The target was the dinitrogenase iron-molybdenum cofactor biosynthesis domain-containing protein from Bradyrhizobium.

Target sequence: MKIDSTTFGTITIDGKTYEHDVVVRLSGEIVKRKKKLSKKLHGTSHVLSEDEARFLFERGCDQVVIGSGQMGNVHLSPEAEAYFERKGCEVLLKPTPEAIQMFNRSRARRIGLFHVTC

Starting binder sequence: SSPEEEERRKAIAKPILMKYSARGNKLMGQLAEAKANGSPKSEIQRIQRQIRELAPILIFLDDFVYDD

The two are predicted to dock like this:
């Protein structure tokens, strides 16, 4: 599977364009991001919560690639960062245009979270 | 309020978000160019400050418009 491109508000994966934030599972399944898991705890989807990190993580995951938005405004809470560390899951956090390139180049067992707006 | 009213409020806010997003994109481009051209550190820092000042507005509007 390949992440083809991103624009403000969109991401195109295997020729299909999504107009919302997406999660790429280990299987390659594309699902919608659950922003409420972070908004409920932190008041914003731009601070990734531990609950959202638990939702993202899958057994056997070596890497989580996070597209932090076109302007890079998404960050991990300390609790989310600690969660991935405890799971032995490397966090790669970059603005979304860079993050899709990292995702495509990676040979690891990785999941993706891509914020497509700011 | 009703789902229809909420969608109407979001539709009003979305052009405002797009305006601020365009400003943010322009600043990001200016920053990349300044770094590539070896511009003075003070100019790079000025652009970075403008981006930081814009971020809370963008974050609020994005969270308001896109609540899914």
């Amino acid at each position: 599977m390949k992440i083809d491109s991103t624009t403000f508000g969109t991401i195109t994966i295997d020729g299909k364009t999504y107009e919302h934030d997406v999660v790429v599972r280990l299987s390659g399944e594309i699902v919608k991001r659950k922003k409420k898991l972070s908004k409920k705890l932190h008041g914003t989807s731009h601070v990734l919560s531990e609950d959202e990190a638990r939702f993202l993580f899958e057994r056997g995951c070596d890497q989580v690639v996070i597209g932090s938005g076109q302007m890079g405004n998404v960050h991990l809470s300390p609790e989310a960062e600690a969660y991935f560390e405890r799971k032995g899951c490397e966090v790669l956090l970059k603005p979304t245009p860079e993050a899709i390139q990292m995702f495509n180049r990676s040979r690891a067992r990785r999941i993706g979270l891509f914020h497509v707006t700011c | 309020s009703s789902p229809e009213e909420e969608e109407r409020r979001k539709a009003i806010a979305k052009p405002i978000l797009m305006k601020y997003s365009a400003r943010g994109n322009k600043l990001m481009g200016q920053l990349a160019e300044a770094k590539a051209n070896g511009s003075p550190k003070s100019e790079i820092q000025r652009i970075q400050r403008q981006i930081r000042e814009l971020a809370p507005i963008l974050i609020f509007l994005d969270d308001f418009v896109y609540d899914d």

All structures and outcomes described here were computed, and none has been checked by experiment.

The first variant, A55I, ranked worse than the starting binder, which therefore remained the reference. In the binder's second helix, A55 had only grazed target N73, whereas isoleucine rested against it. The added contact did not explain the decline, although a branched hydrocarbon may be a poor partner for a polar amide.

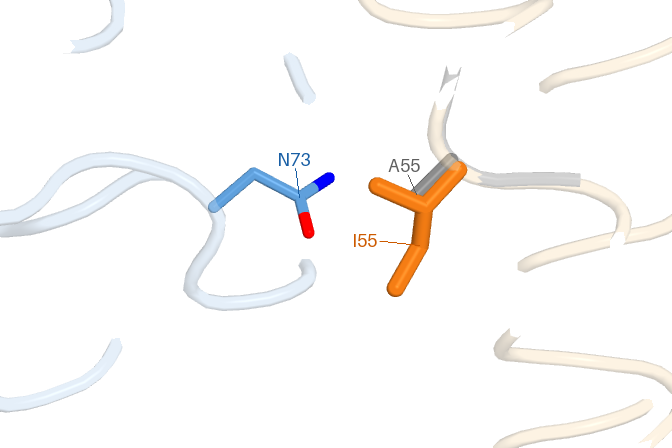
Binder edit A55I beside target N73, with the old side chain in gray, the new one in orange and target residues in blue. Here and below, any dashes link polar atoms that lie close in one sampled model; the text counts only contacts that most of the models share.

I59N, one turn further along that helix, was predicted to be harmless but no improvement, and it was not kept. Asparagine preserved the isoleucine's contacts with target H46 and N73 and added a hydrogen bond to N73. Elsewhere, binder D62 gained a hydrogen bond to target H115 and binder D68 a salt bridge with target K35, while binder Y66 lost its backbone hydrogen bond to target K39. Position 59 apparently did not require a hydrophobic side chain.

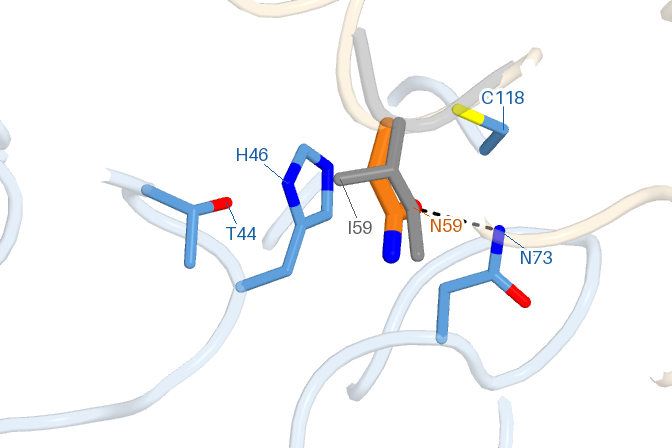
Binder edit I59N with target T44, H46, N73 and C118.

In the first helix, S21V was predicted to strengthen binding, and this variant became the reference. Serine had lain against target F8; valine kept that contact and also reached target M71. Binder D62 gained a hydrogen bond to target H115 as well. An aromatic ring and a methionine make nonpolar surroundings, which probably suited valine's methyl groups better than serine's hydroxyl.

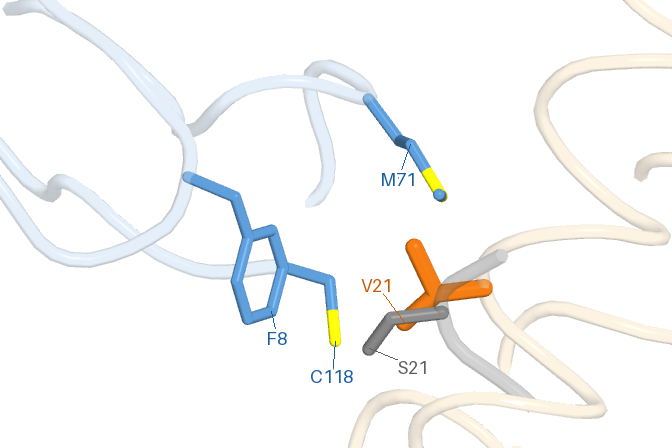
Binder edit S21V with target F8, M71 and C118.

The D62L variant ranked far worse than this reference. From the second helix, the aspartate had hydrogen-bonded to target H46, H115 and T117 and sat against H46 and C118. With leucine, the binder could not be placed reliably, so no new contacts could be assigned. A side chain unable to form hydrogen bonds presumably left this polar cluster unsatisfied.

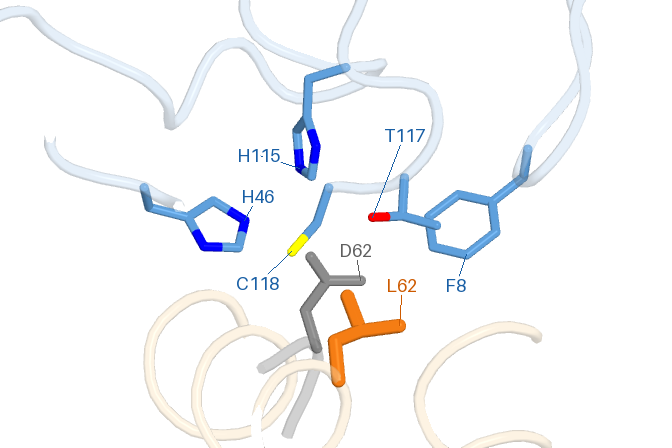
Binder edit D62L with target F8, H46, H115, T117 and C118.

D67F, in the binder's C-terminal loop, left the ranking about level and was set aside. The aspartate had made only glancing contact with target K39. Phenylalanine formed a hydrogen bond to that lysine, but through its backbone, and the ring itself found no steady partner.

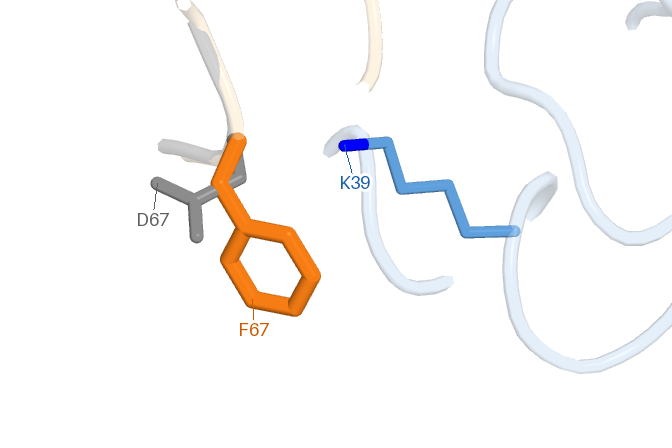
Binder edit D67F beside target K39.

Reversing the charge at the same position with D67R was likewise expected neither to help nor to hurt, and the reference stood. Arginine brushed target K39 as lightly as aspartate had. Since acidic, aromatic and basic residues fared alike, this side chain seemed to contribute little.

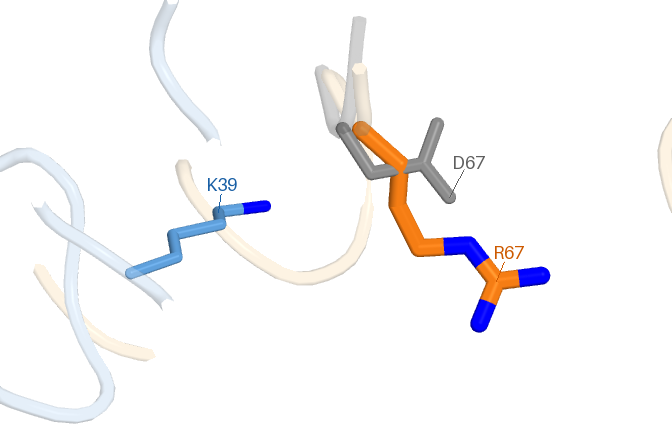
Binder edit D67R beside target K39.

M18N was predicted to weaken binding. In the first helix, methionine had leaned on the ring of target F8, whereas the shorter, polar asparagine made no lasting contact with the target. The loss of nonpolar cover for F8 was the likely cost.

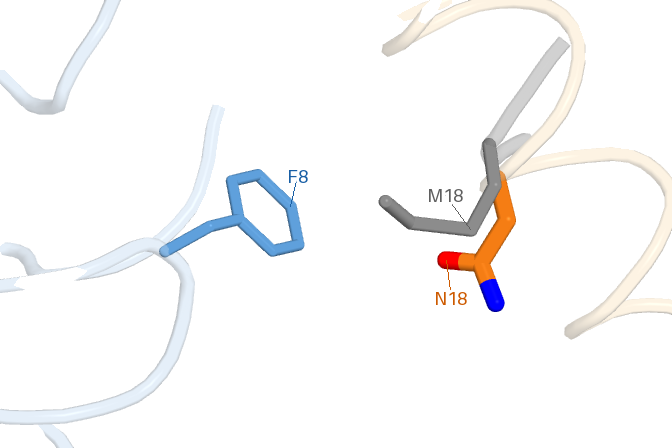
Binder edit M18N beside target F8.

The D62Q variant was far inferior by the score. Glutamine retained the hydrogen bonds to target H46, H115 and T117, lay against H46, T117 and C118, and added a hydrogen bond to the C118 backbone. However, the binder shifted, and its V21 and M28 both lost contact with target M71. Hydrogen bonding alone was thus insufficient. Together with the leucine result, this suggested that aspartate's short reach, its negative charge, or both were needed.

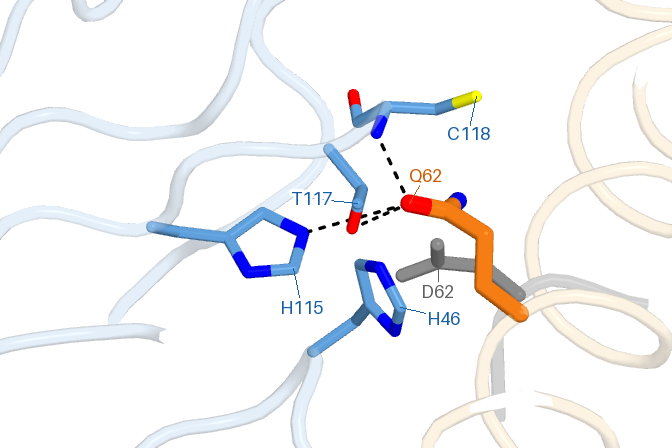
Binder edit D62Q with target H46, H115, T117 and C118.

L17G, in the first helix, was expected to hurt considerably. Leucine had only skimmed target C118, and glycine had no steady target contact. The larger changes lay elsewhere: binder M18 left target F8, binder V21 left target M71, and binder D62 lost its hydrogen bond to target H46. The leucine may have held neighboring interface residues in position, a role that glycine, flexible and without a side chain, would fill poorly.

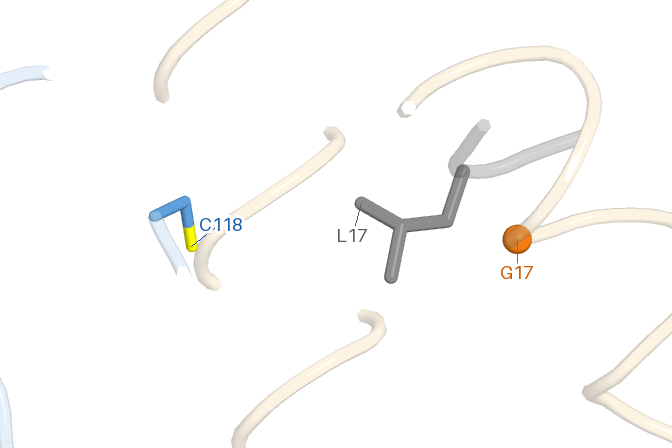
Binder edit L17G beside target C118.

With M28S, later in the same helix, the ranking hardly moved, and the edit was not adopted. Methionine had touched target M71, while serine made no persistent contact with the target. That contact appeared dispensable, perhaps because binder V21 and L58 also reached M71 in the reference.

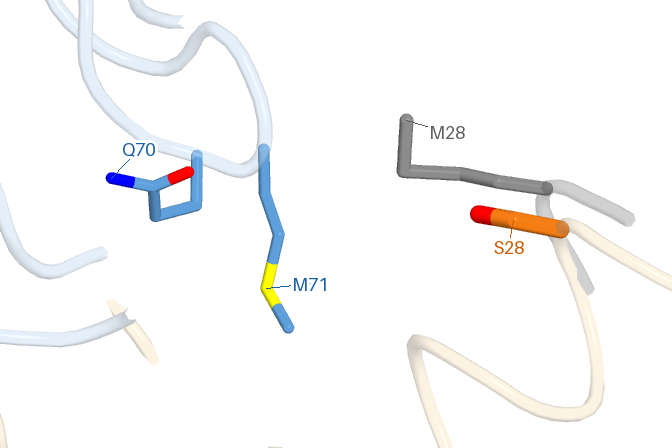
Binder edit M28S with target Q70 and M71.

D62I was predicted to weaken binding greatly. Isoleucine fitted against target F8, H46, T117 and C118 but could form none of the aspartate's side-chain hydrogen bonds, and binder V21 lost contact with target M71. Broader nonpolar contact evidently did not replace a short, charged hydrogen-bond acceptor, in line with the leucine and glutamine variants.

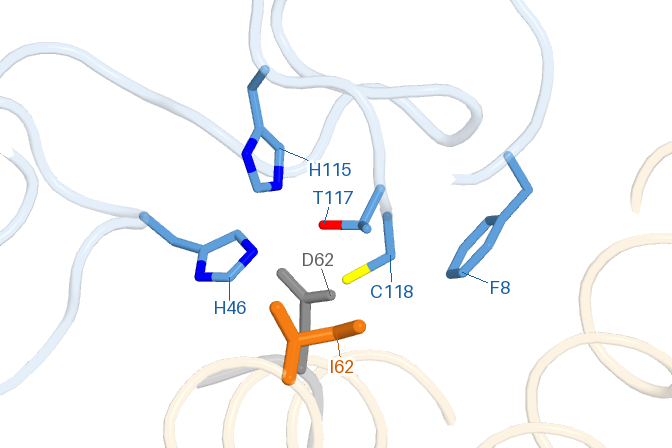
Binder edit D62I with target F8, H46, H115, T117 and C118.

The loop edit Y66I also ranked far worse. In the reference, tyrosine rested on target T117 and its backbone hydrogen-bonded to target K35. Isoleucine had neither interaction and instead lay against target K35 and K39, while binder D63 no longer nestled against K39. A shorter side chain that branches close to the backbone may have been unable to reach T117 and hold the loop as the ring had.

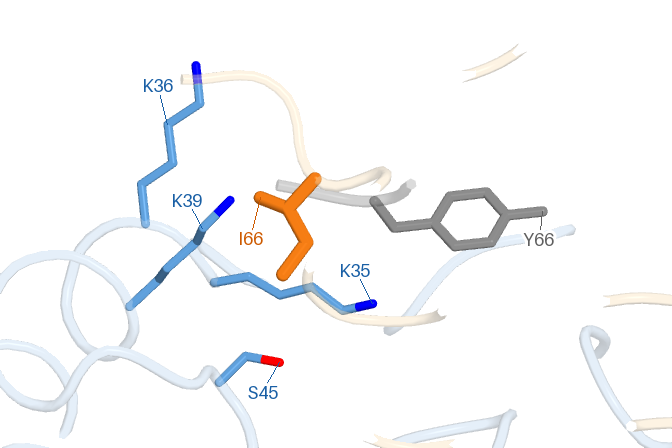
Binder edit Y66I with target K35, K36, K39 and S45, the old binder laid onto the new pose.

L17Q was inferior by the score. Glutamine exchanged the leucine's faint contact with target C118 for contact with target F8, and binder M28 came away from target M71. These changes did not clearly account for the result. As with glycine, the cost may have come from removing a hydrophobic side chain that supported the binder's own structure.

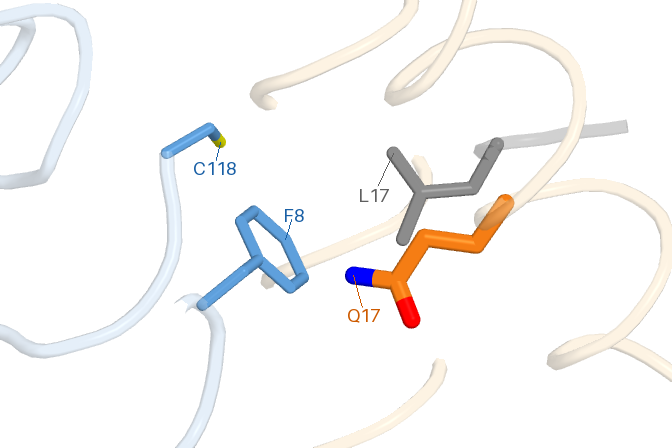
Binder edit L17Q with target F8 and C118.

Proline at that position, L17P, was predicted to be very harmful. It made no stable target contact, and binder V21 and Y66 lost their contacts with target M71 and T117, respectively. Proline lacks the backbone NH that a helix uses for hydrogen bonding, so it probably distorted the first helix as well as removing the leucine. This would fit the pattern in which helix-disrupting glycine and proline cost more than glutamine.

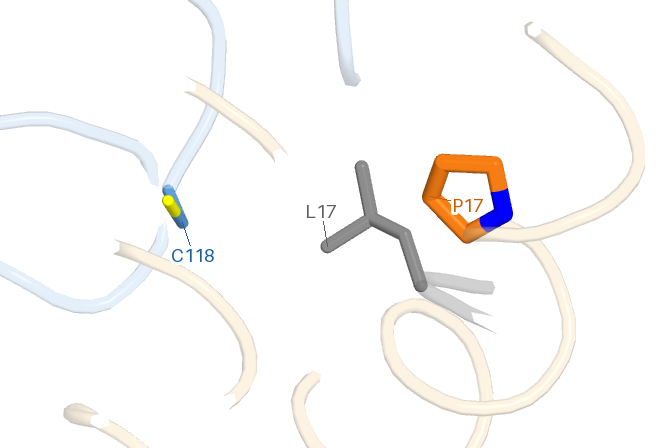
Binder edit L17P beside target C118.

N25F was predicted to be helpful, and the variant, which retained S21V, became the new reference. Asparagine had scarcely reached target M71, whereas phenylalanine settled against target F8, Q70 and M71. Binder L58 lost its own contact with M71. Placed one helical turn from binder V21, the large ring probably extended the nonpolar face over the same patch of the target.

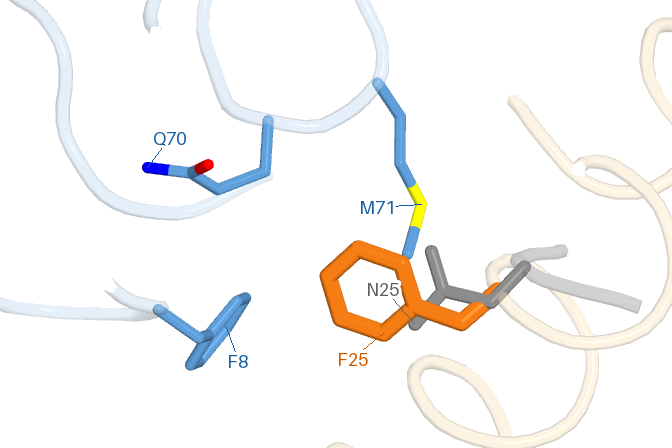
Binder edit N25F with target F8, Q70 and M71.

Y66F ranked about the same as this reference and was not carried forward. Phenylalanine kept both the contact with target T117 and the backbone hydrogen bond to target K35, and it also met target F8. Set beside the isoleucine result, this implied that the aromatic ring mattered and the hydroxyl did not.

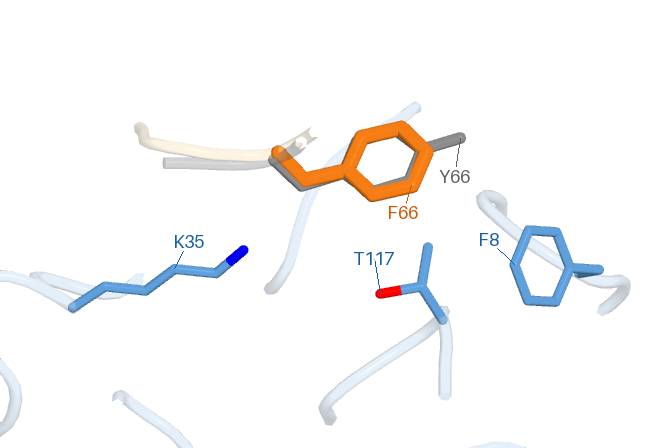
Binder edit Y66F with target F8, K35 and T117.

The charge reversal E33R, in the first helix, was predicted to be harmless, with no gain that would displace the reference. Neither glutamate nor arginine made sustained contact with the target, consistent with a position outside the interface.

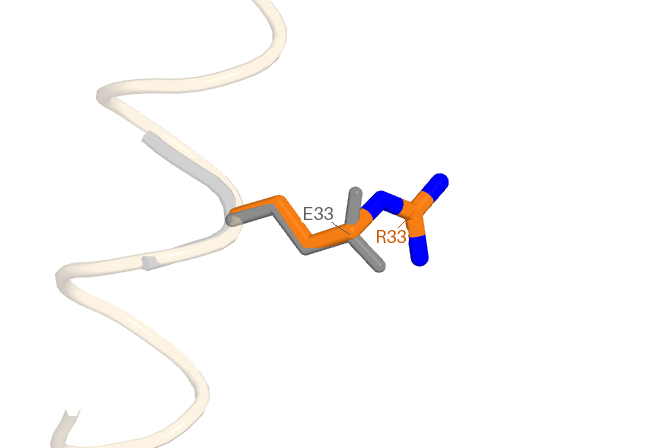
Binder edit E33R, with no target residue close enough to be drawn.

D63Y was expected to hurt severely. From the second helix, aspartate had hydrogen-bonded to target T44, S45 and H46 and to the S45 backbone. It had also lain against target K39 and T44, with a backbone hydrogen bond to K39. Tyrosine kept only a slight touch on K39. Binder F25 lost target F8 and binder Y66 lost its backbone bond to target K35, although Y66 gained contact with F8 and binder L58 regained target M71. The bulky ring presumably could not fit where a compact carboxylate had gathered the target loop's hydrogen-bond donors.

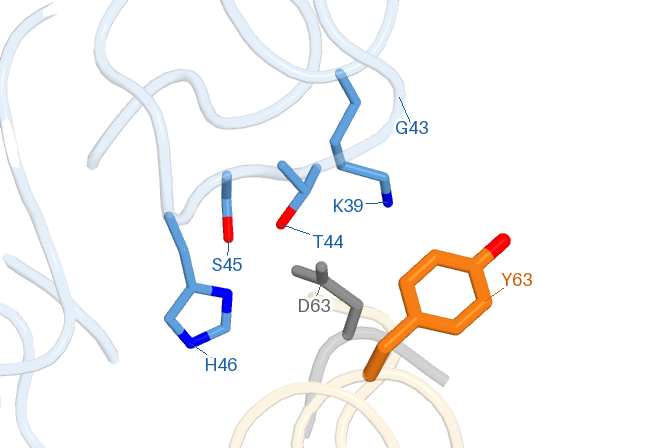
Binder edit D63Y with target K39, G43, T44, S45 and H46.

For L58M, in the second helix, the ranking was essentially unchanged, and the reference was retained. Leucine had sat against target C118, while methionine lay against target M71 instead. The exchange of one nonpolar contact for another appeared to be roughly even.

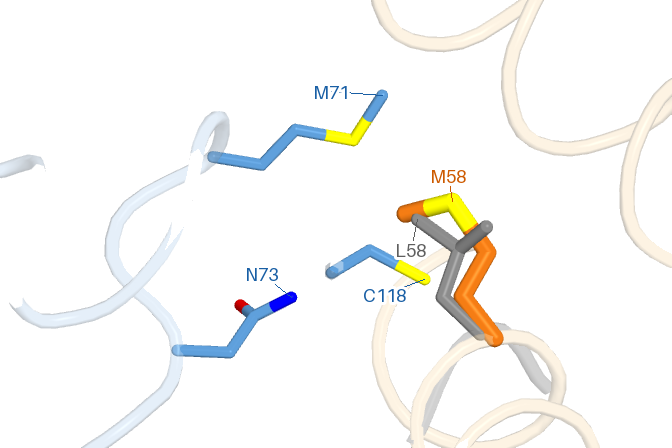
Binder edit L58M with target M71, N73 and C118.

The best design overall carried S21V and N25F. It ranked far better than the starting binder, and its interface was predicted with confidence.

Final binder sequence: SSPEEEERRKAIAKPILMKYVARGFKLMGQLAEAKANGSPKSEIQRIQRQIRELAPILIFLDDFVYDD

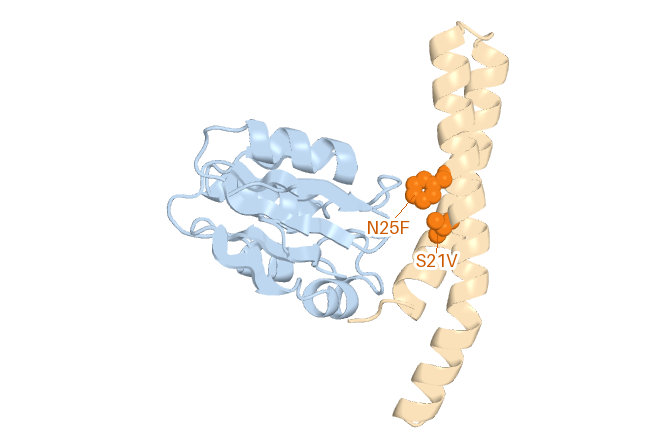
The whole final complex, with the target in pale blue, the binder in pale orange and the side chains that differ from the start as orange spheres.

For this target, the predictions favored a binder that paired a nonpolar face with short acidic anchors. On the first helix, binder M18, V21 and F25 together covered target F8 and M71, and the nonpolar residue outranked the polar one at each position. On the second helix, aspartate was favored at binder position 62, facing target H46, H115 and T117, and at position 63, facing target K39, T44, S45 and H46. The predictions also favored an aromatic ring at binder position 66, against target T117, and leucine at position 17 despite its minimal target contact. Binder positions 28, 33, 58, 59 and 67 tolerated the substitutions tried.

The predictions argued against hydrophobic residues or glutamine at binder position 62, tyrosine at 63, isoleucine at 55 or 66, asparagine at 18, and glutamine or especially glycine or proline at 17. Extra contacts did not reliably improve the ranking. The favored additions placed nonpolar side chains against target F8 and M71 while leaving the hydrogen bonds of both aspartate anchors intact.